# Editing a nanobody against a GemA/Gp16 family phage protein

The target is a GemA/Gp16 family phage protein from Pseudomonas aeruginosa.

Target sequence: MALARGLLSKIHIARQQLGLQDDVYRQKLQVMFGKGSARDLNLRQAEQLLTEFKRLGWQRQPRKGAAGKP

Starting nanobody, numbered sequentially rather than by an antibody scheme: QVQLVESGGGLVQPGGSLRLSCAASGSIFRASLMGWYRQAPGKQRELVAHIYVNGRTNYADSVKGRFTISRDNAKNTVYLQMNSLKPEDTAVYYCNENFGLVFLPGGGITPAYNSWGQGTQVTVSS

Computed backbone of the complex, before any changes:
Amino acid sequence: MALARGLLSKIHIARQQLGLQDDVYRQKLQVMFGKGSARDLNLRQAEQLLTEFKRLGWQRQPRKGAAGKP
Amino acid sequence: QVQLVESGGGLVQPGGSLRLSCAASGSIFRASLMGWYRQAPGKQRELVAHIYVNGRTNYADSVKGRFTISRDNAKNTVYLQMNSLKPEDTAVYYCNENFGLVFLPGGGITPAYNSWGQGTQVTVSS
């Protein structure tokens, strides 16, 4: 089955927060998984990619303003 | 094939400075965790510093405040600025380029593109 939309969004956010340009990101997918797009990853591969992003320095950032501040 | 070429080692007096360079050949540098390790005679290779893809850094306690790792993605080069050198910093310094794991079709894992340079000697002596 296709990868869940929420998980795809998380991958794209992590890529942007890491600062991976598209050609570098596609190289990552091709070398790690033999795939051309995150849409082609299964759930396990998507979780492995997020784990790899953490190894590369990704620190998940909380969303601003979700709780409201004065 | 990825090759890593270190340079900048040499003989220096205590309190001196050196700047090591490591030039990577190939296209995976920008997606790799880069690092410097060192090995003194009779000791195991130990981490000196990592620099992450996003520029965040990590240092061994023994070098914090004295050494600075940096990367230049346009030149595929990582640097180690070493200040306030001590005799205990004497070692062969190795560059490491770690692209990550490859997940094989059968579910296995192999390290791919975890490359080491030949090393550059740093000697700190009176």

All structures and binding outcomes here come from computed models of the complex, and none is measured.

## Round 1: alanine 31 to proline, tyrosine 52 to threonine

This pair is evaluated for its effect on binding, and the prediction is strongly unfavorable. In the starting baseline, binder Ala31 makes a backbone hydrogen bond with target Lys28, while binder Tyr52 lies against target Arg55, Leu56 and Gly57. The variant cannot be placed reliably. Proline may distort the CDR1 loop, and threonine may be too small to replace the ring.

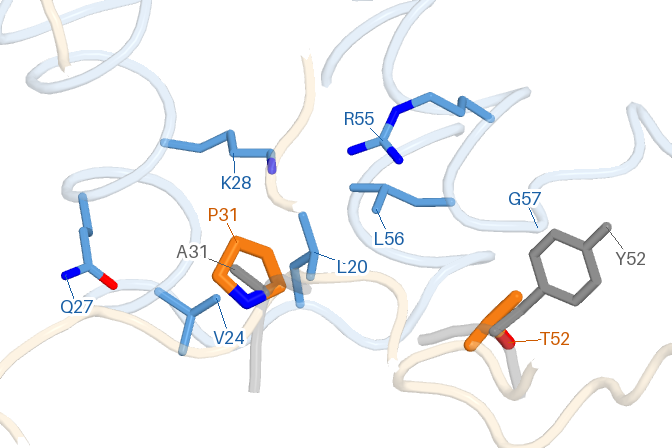
Tyrosine 52 to threonine and alanine 31 to proline, overlaid on the earlier pose near target Lys28 and Leu56, with old side chains gray, new ones orange and target residues blue. Dashes in these pictures mark polar contacts in a single prediction; only those that persist from model to model count as bonds in the text.

## Round 2: valine 53 to leucine, asparagine 98 to aspartate

Predicted affinity improves over the baseline. Binder Leu53 keeps valine's side-chain contact and backbone pairing with target Leu56. Binder Asp98 retains a backbone hydrogen bond with target Arg55 and adds a salt bridge to it. Matching this arginine with a negative charge plausibly helps, although neither edit is isolated. Both are carried forward.

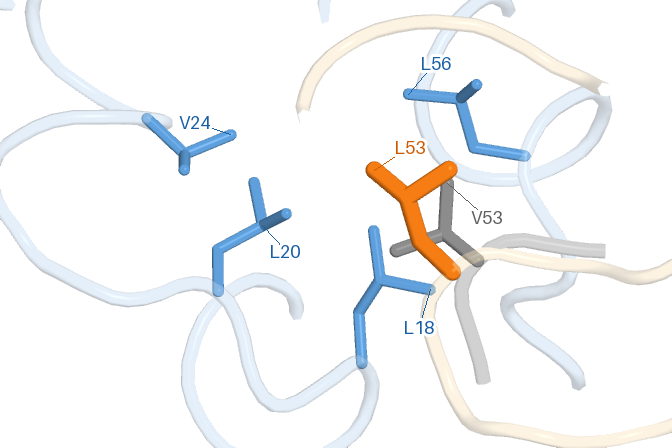
Valine 53 to leucine beside target Leu18, Leu20, Val24 and Leu56.

## Round 3: alanine 31 to glycine, leucine 53 to valine, phenylalanine 99 to arginine

The takeaway is that modelled binding deteriorates sharply. Binder Val53 still pairs with target Leu56, but binder Gly31 only grazes target Lys28. Binder Arg99 loses the ring's packing against target Lys28 and Val31, and its charge may repel that lysine. Backbone hydrogen bonds with target Arg55 and Met32 also disappear. The baseline stands.

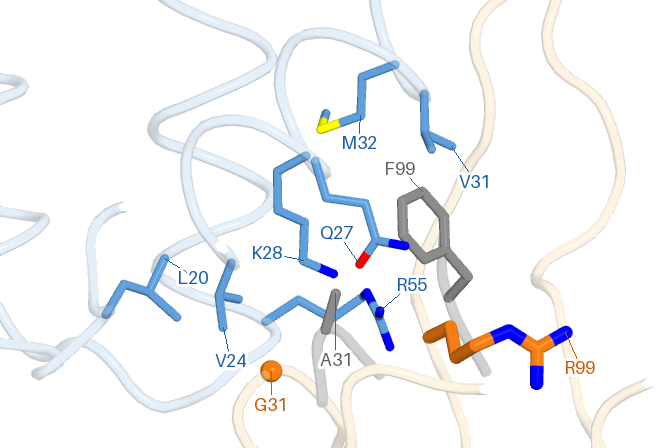
Phenylalanine 99 to arginine and alanine 31 to glycine near target Lys28 and Val31.

## Round 4: alanine 31 to leucine, tyrosine 52 to leucine, phenylalanine 103 to tyrosine

These edits are predicted to be highly unfavorable for binding and are dropped. Binder Leu31 extends to target Val24 and Gln27, possibly displacing binder Arg30, which loses contact with that valine. Binder Leu52 reaches target Gly57 but no longer Leu56. Binder Tyr103 keeps phenylalanine's contacts. These modest changes do not fully explain so large a decline.

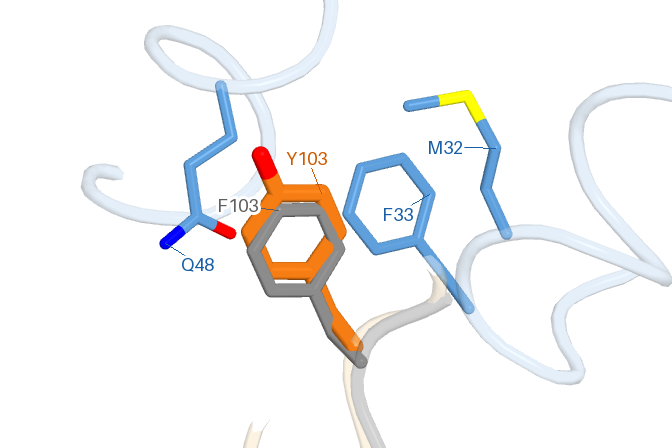
Phenylalanine 103 to tyrosine beside target Met32, Phe33 and Gln48.

## Round 5: leucine 53 to glutamate, arginine 56 to serine, phenylalanine 103 to arginine

The interface after these edits is expected to be far less stable, so the baseline remains. The nanobody shifts, its Glu53 loses the pairing with target Leu56, and its Ser56 and Arg103 find no consistent partners. Charged side chains probably suit neither the nonpolar surface at target Leu56 nor that at Met32 and Phe33.

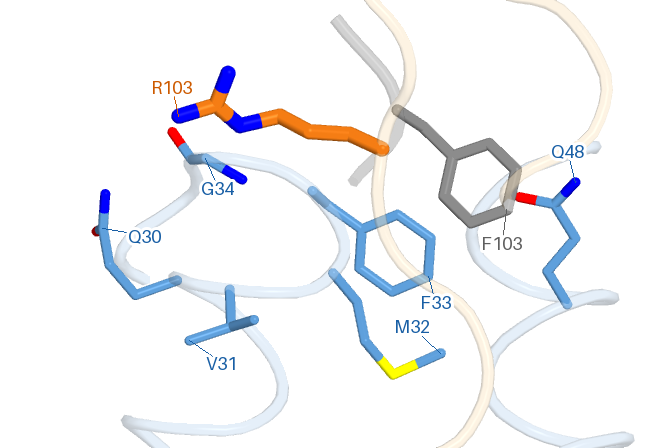
Phenylalanine 103 to arginine near target Met32, Phe33 and Gln48.

## Round 6: arginine 30 to glycine, leucine 53 to lysine, glycine 100 to serine

Evaluated for binding, this set receives a strongly unfavorable prediction and is discarded. In the baseline, binder Arg30 forms a salt bridge with target Asp23, Leu53 meets target Leu56, and Gly100 skims target Glu52 and Arg55. No dependable complex emerges for the variant. Removing a charge pair while putting lysine at a hydrophobic contact could account for this.

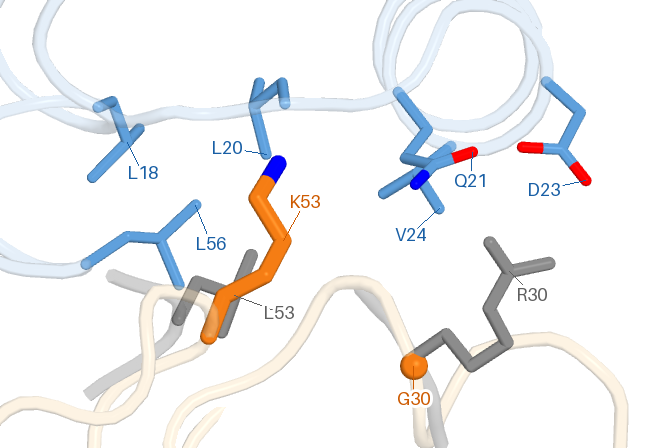
Arginine 30 to glycine and leucine 53 to lysine, overlaid on the earlier pose near target Asp23 and Leu56.

## Round 7: tyrosine 52 to phenylalanine, asparagine 54 to arginine, phenylalanine 103 to isoleucine

Computed affinity falls far below the baseline, which is retained. The variant's position is uncertain, leaving only the old contacts as a guide. Binder Asn54 hydrogen-bonds to the backbone of target Gly57, a geometry the longer arginine may not reproduce. Isoleucine may also cover target Met32 and Phe33 less well than binder Phe103 does.

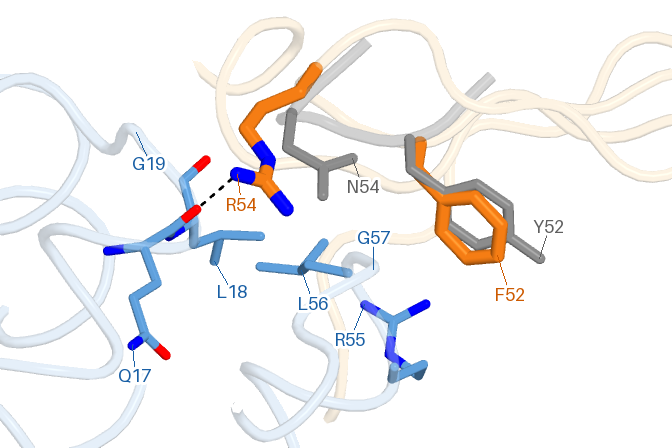
Asparagine 54 to arginine and tyrosine 52 to phenylalanine near target Leu18, Leu56 and Gly57.

## Round 8: serine 27 to glycine, serine 32 to asparagine, aspartate 98 to histidine

The upshot is much weaker predicted binding, and none of the edits is kept. Binder Ser27 and Ser32 make only glancing contacts in the baseline, whereas its Asp98 pairs with target Arg55. Mostly neutral histidine would probably forfeit that salt bridge, though the variant's model is too uncertain to show it.

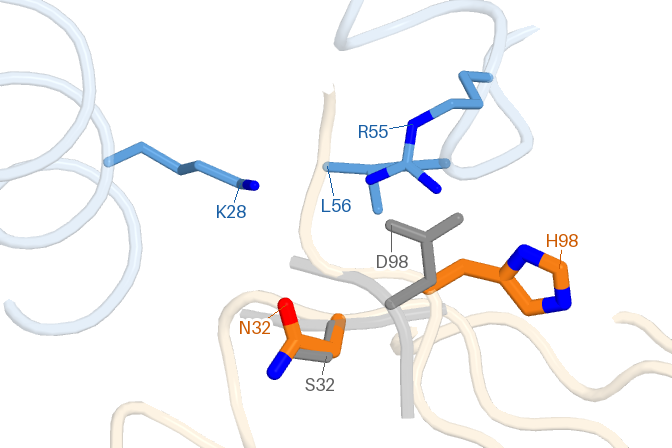
Aspartate 98 to histidine and serine 32 to asparagine, overlaid on the earlier pose near target Lys28, Arg55 and Leu56.

## Round 9: serine 27 to alanine, alanine 31 to lysine

This pair is modelled as very unfavorable for binding and is set aside. Binder Ser27 only brushes target Gln27, but binder Ala31 sits directly against target Lys28. The variant has no trustworthy placement. A long, positive side chain beside that lysine may cause both crowding and repulsion.

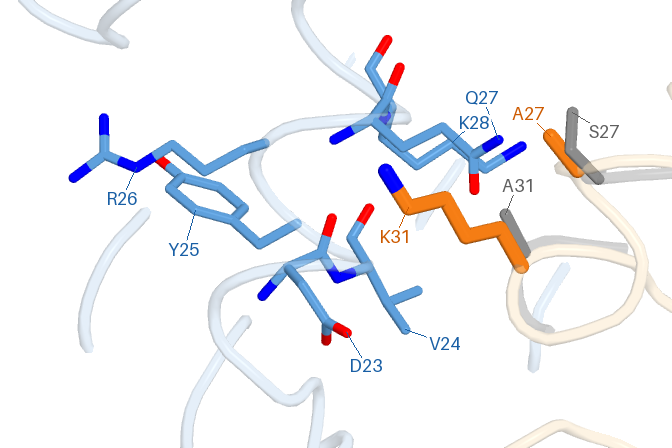
Alanine 31 to lysine and serine 27 to alanine, overlaid on the earlier pose near target Gln27 and Lys28.

## Round 10: arginine 30 to serine, leucine 101 to methionine

The resulting interface is predicted to be much less stable, leaving the baseline unchanged. Binder Ser30 loses arginine's salt bridge with target Asp23 and scarcely reaches target Val24. Binder Met101, like leucine, makes only marginal contact with target Met32. The contacts point toward position 30, but the two effects are not separated.

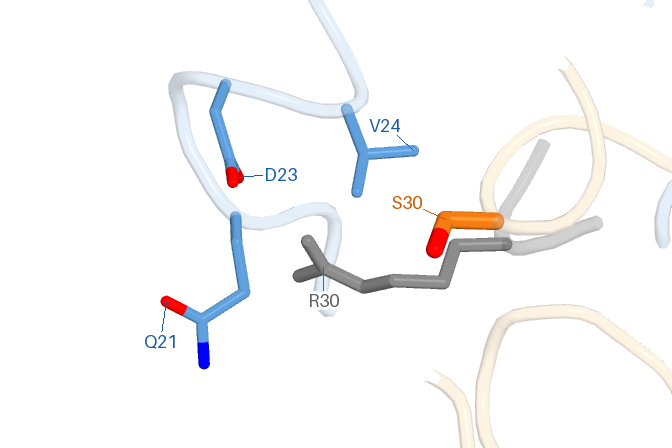
Arginine 30 to serine near target Gln21, Asp23 and Val24.

## Round 11: serine 32 to phenylalanine, asparagine 54 to serine, glycine 100 to valine

The computed call on binding is strongly unfavorable, and the edits are dropped. The variant finds no well-defined position. Binder Ser32 lightly touches target Leu56 in the baseline, as binder Gly100 does target Glu52 and Arg55, so bulkier replacements may not fit. Binder Ser54 may also be too short to bond with target Gly57.

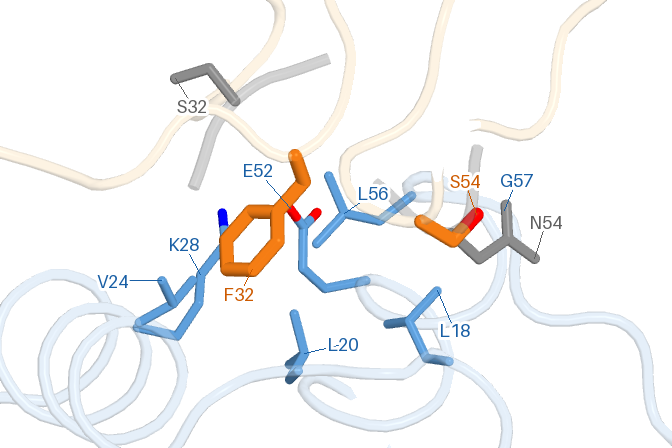
Asparagine 54 to serine and serine 32 to phenylalanine, overlaid on the earlier pose near target Leu56 and Gly57.

## Round 12: tyrosine 52 to asparagine, phenylalanine 103 to leucine

Predicted affinity declines from the baseline, which stays in place. Binder Asn52 keeps target Leu56 but loses Gly57. Binder Leu103 retains only target Phe33, giving up Gln48 and the backbone pairing with Met32. Binder Arg30 and Arg56 lose their partners too, although its Leu33 gains target Arg55. The smaller side chains apparently cannot replace the broad aromatic surfaces.

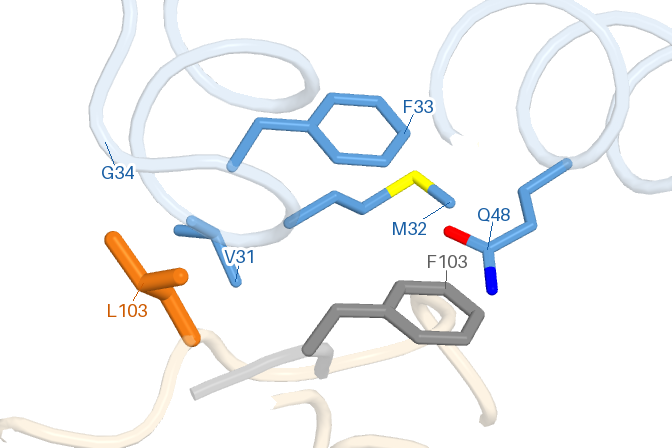
Phenylalanine 103 to leucine near target Met32, Phe33 and Gln48.

## Round 13: glycine 100 to aspartate, leucine 101 to arginine, phenylalanine 103 to tryptophan

The takeaway for these CDR3 edits is a steep loss of predicted binding, and none is adopted. The new contacts cannot be assigned with confidence. Tryptophan may overfill the site that binder Phe103 occupies at target Met32, Phe33 and Gln48. Binder Asp100 could also be repelled by target Glu52, and binder Arg101 may be ill suited to nonpolar target Met32.

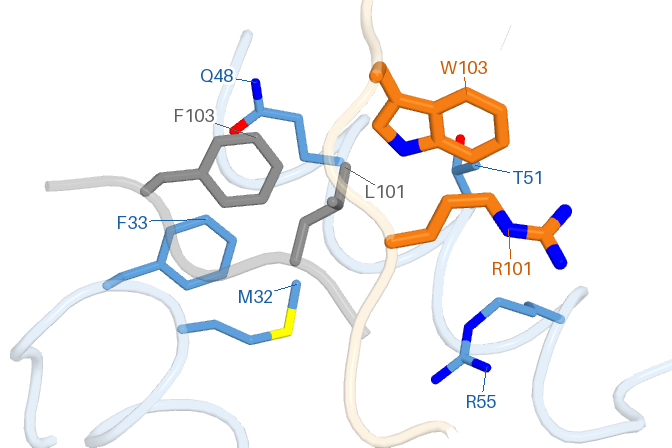
Phenylalanine 103 to tryptophan and leucine 101 to arginine, overlaid on the earlier pose near target Met32, Phe33 and Arg55.

## Round 14: leucine 33 to serine, tyrosine 52 to phenylalanine

This pair is computed to be highly unfavorable for binding and is not retained. In the baseline, binder Leu33 only skims target Arg55 and Leu56, while binder Tyr52 rests on target Leu56 and Gly57. The variant docks unreliably, which these contacts do not explain. Leu33 may help support the nanobody's own loops in a way that small, polar serine cannot.

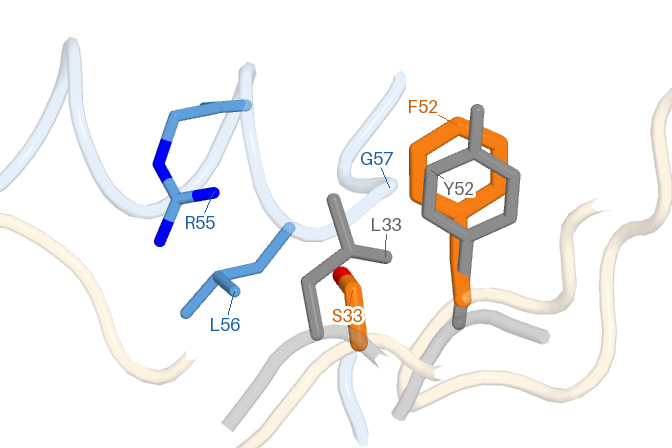
Tyrosine 52 to phenylalanine and leucine 33 to serine near target Arg55, Leu56 and Gly57.

## Round 15: isoleucine 28 to leucine, leucine 53 to isoleucine, phenylalanine 103 to leucine

The modelled interface is far less stable, and the baseline holds. Binder Leu28 settles against target Gln27, and binder Ile53 adds target Leu18 while keeping Leu56. Binder Leu103 preserves the backbone bond with target Met32 but loses packing against it and Gln48, and binder Val102 leaves target Val31. Looser CDR3 packing may outweigh the gains.

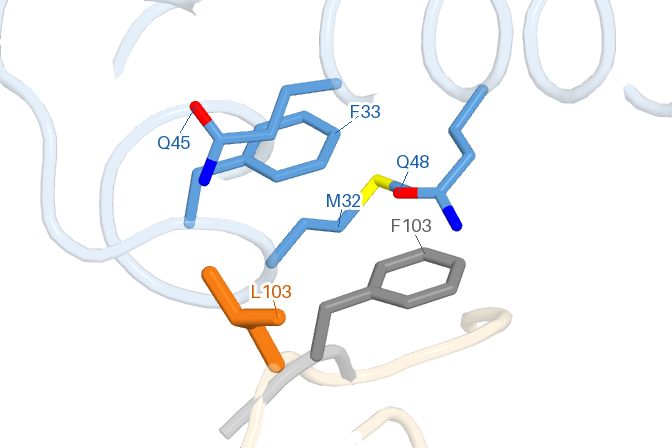
Phenylalanine 103 to leucine beside target Met32, Phe33, Gln45 and Gln48.

## Round 16: arginine 56 to serine, phenylalanine 99 to tyrosine, leucine 101 to proline

This set is evaluated for binding, and the prediction is favorable. Binder Tyr99 preserves phenylalanine's contacts with target Lys28, Val31 and Arg55, and binder Pro101 remains peripheral. Binder Ser56 trades target Gln59 for Arg60, which binder Tyr52 now also meets, while binder Leu53 gains target Leu18. Removing a positive charge may let target Arg60 approach, though no edit is tested alone. All three enter the baseline.

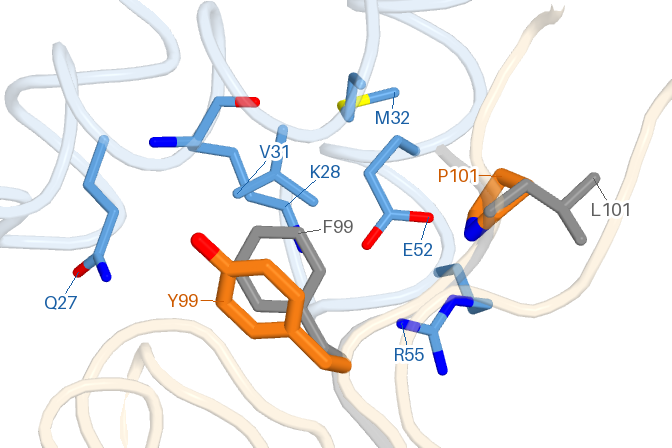
Phenylalanine 99 to tyrosine and leucine 101 to proline near target Lys28, Val31 and Met32, with the old binder overlaid on the new pose.

## Round 17: tyrosine 52 to phenylalanine, proline 101 to leucine, isoleucine 109 to threonine

Computed affinity rises above the baseline. Binder Phe52 keeps target Leu56, Gly57 and Arg60, suggesting that the hydroxyl is dispensable. The restored binder Leu101 grazes target Met32, and position 109 has no persistent contact before or after. Binder Leu33 gains target Arg55, but binder Tyr99 loses its backbone bond to that arginine and binder Val102 leaves target Val31. These mixed changes offer no clear explanation. All three edits are carried forward.

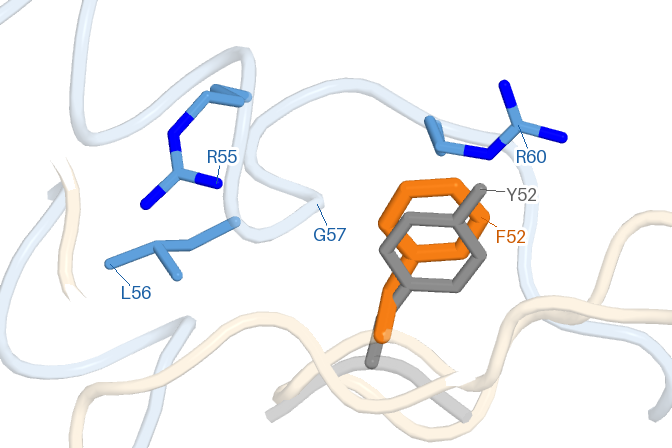
Tyrosine 52 to phenylalanine beside target Arg55, Leu56, Gly57 and Arg60.

## Round 18: arginine 30 to serine, serine 32 to glycine

The upshot is that predicted binding deteriorates, so the baseline is kept. Binder Ser30 makes only faint contact with target Val24, where arginine packs, and position 32 stays marginal at target Leu56. Binder Leu33 loses target Arg55 as binder Val102 regains target Val31. Arginine's long side chain may be useful even without a salt bridge, though glycine's flexibility could also contribute to the decline.

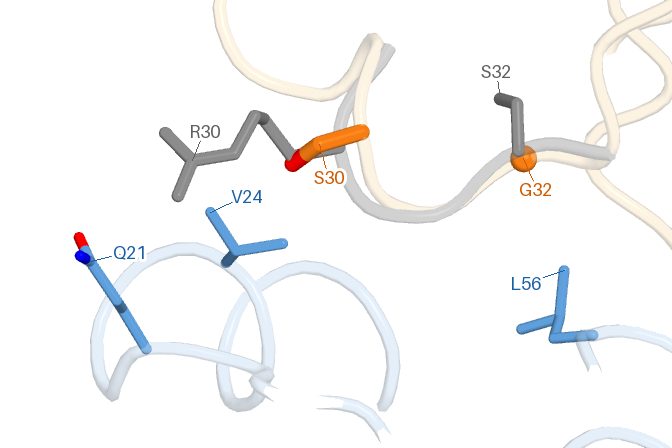
Arginine 30 to serine and serine 32 to glycine near target Gln21, Val24 and Leu56.

## The final design and what the predictions favor

The best design is the round 17 baseline, predicted to bind far better than the start. It differs from the starting nanobody by carrying Phe52, Leu53, Ser56, Asp98, Tyr99 and Thr109.

Final sequence: QVQLVESGGGLVQPGGSLRLSCAASGSIFRASLMGWYRQAPGKQRELVAHIFLNGSTNYADSVKGRFTISRDNAKNTVYLQMNSLKPEDTAVYYCNEDYGLVFLPGGGTTPAYNSWGQGTQVTVSS

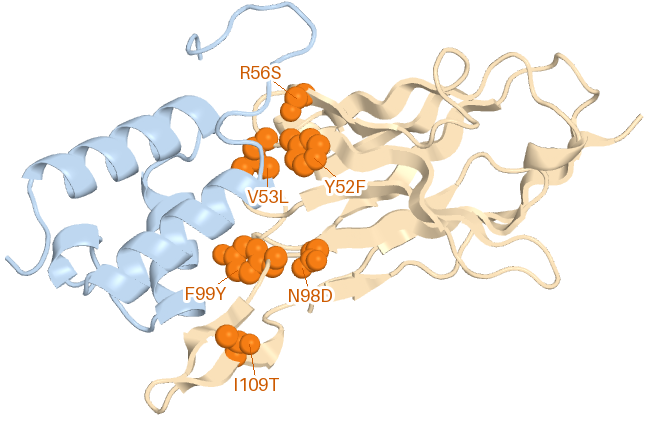
The final complex, with the target pale blue, the binder pale orange and side chains that differ from the start as orange spheres.

Because edits always come in groups, preferences at single positions are inferences. In the binder's CDR2, the predictions favor an aromatic ring at 52 over target Leu56, Gly57 and Arg60, and leucine at 53 among target Leu18, Leu20 and Leu56. Binder Asn54 bonds to the backbone of target Gly57, and a small, neutral serine is accommodated at 56.

In CDR3, they favor aspartate at 98 opposite target Arg55, an aromatic residue at 99 against target Lys28 and Val31, and phenylalanine at 103 against target Met32, Phe33 and Gln48. In CDR1, they favor keeping the binder's long Arg30, compact Ala31 and hydrophobic Leu33.

The predictions disfavor designs that put charge at binder positions 53, 99 or 103, add bulk at 31, 32 or 100, shorten Arg30, or remove the rings at 52 and 103.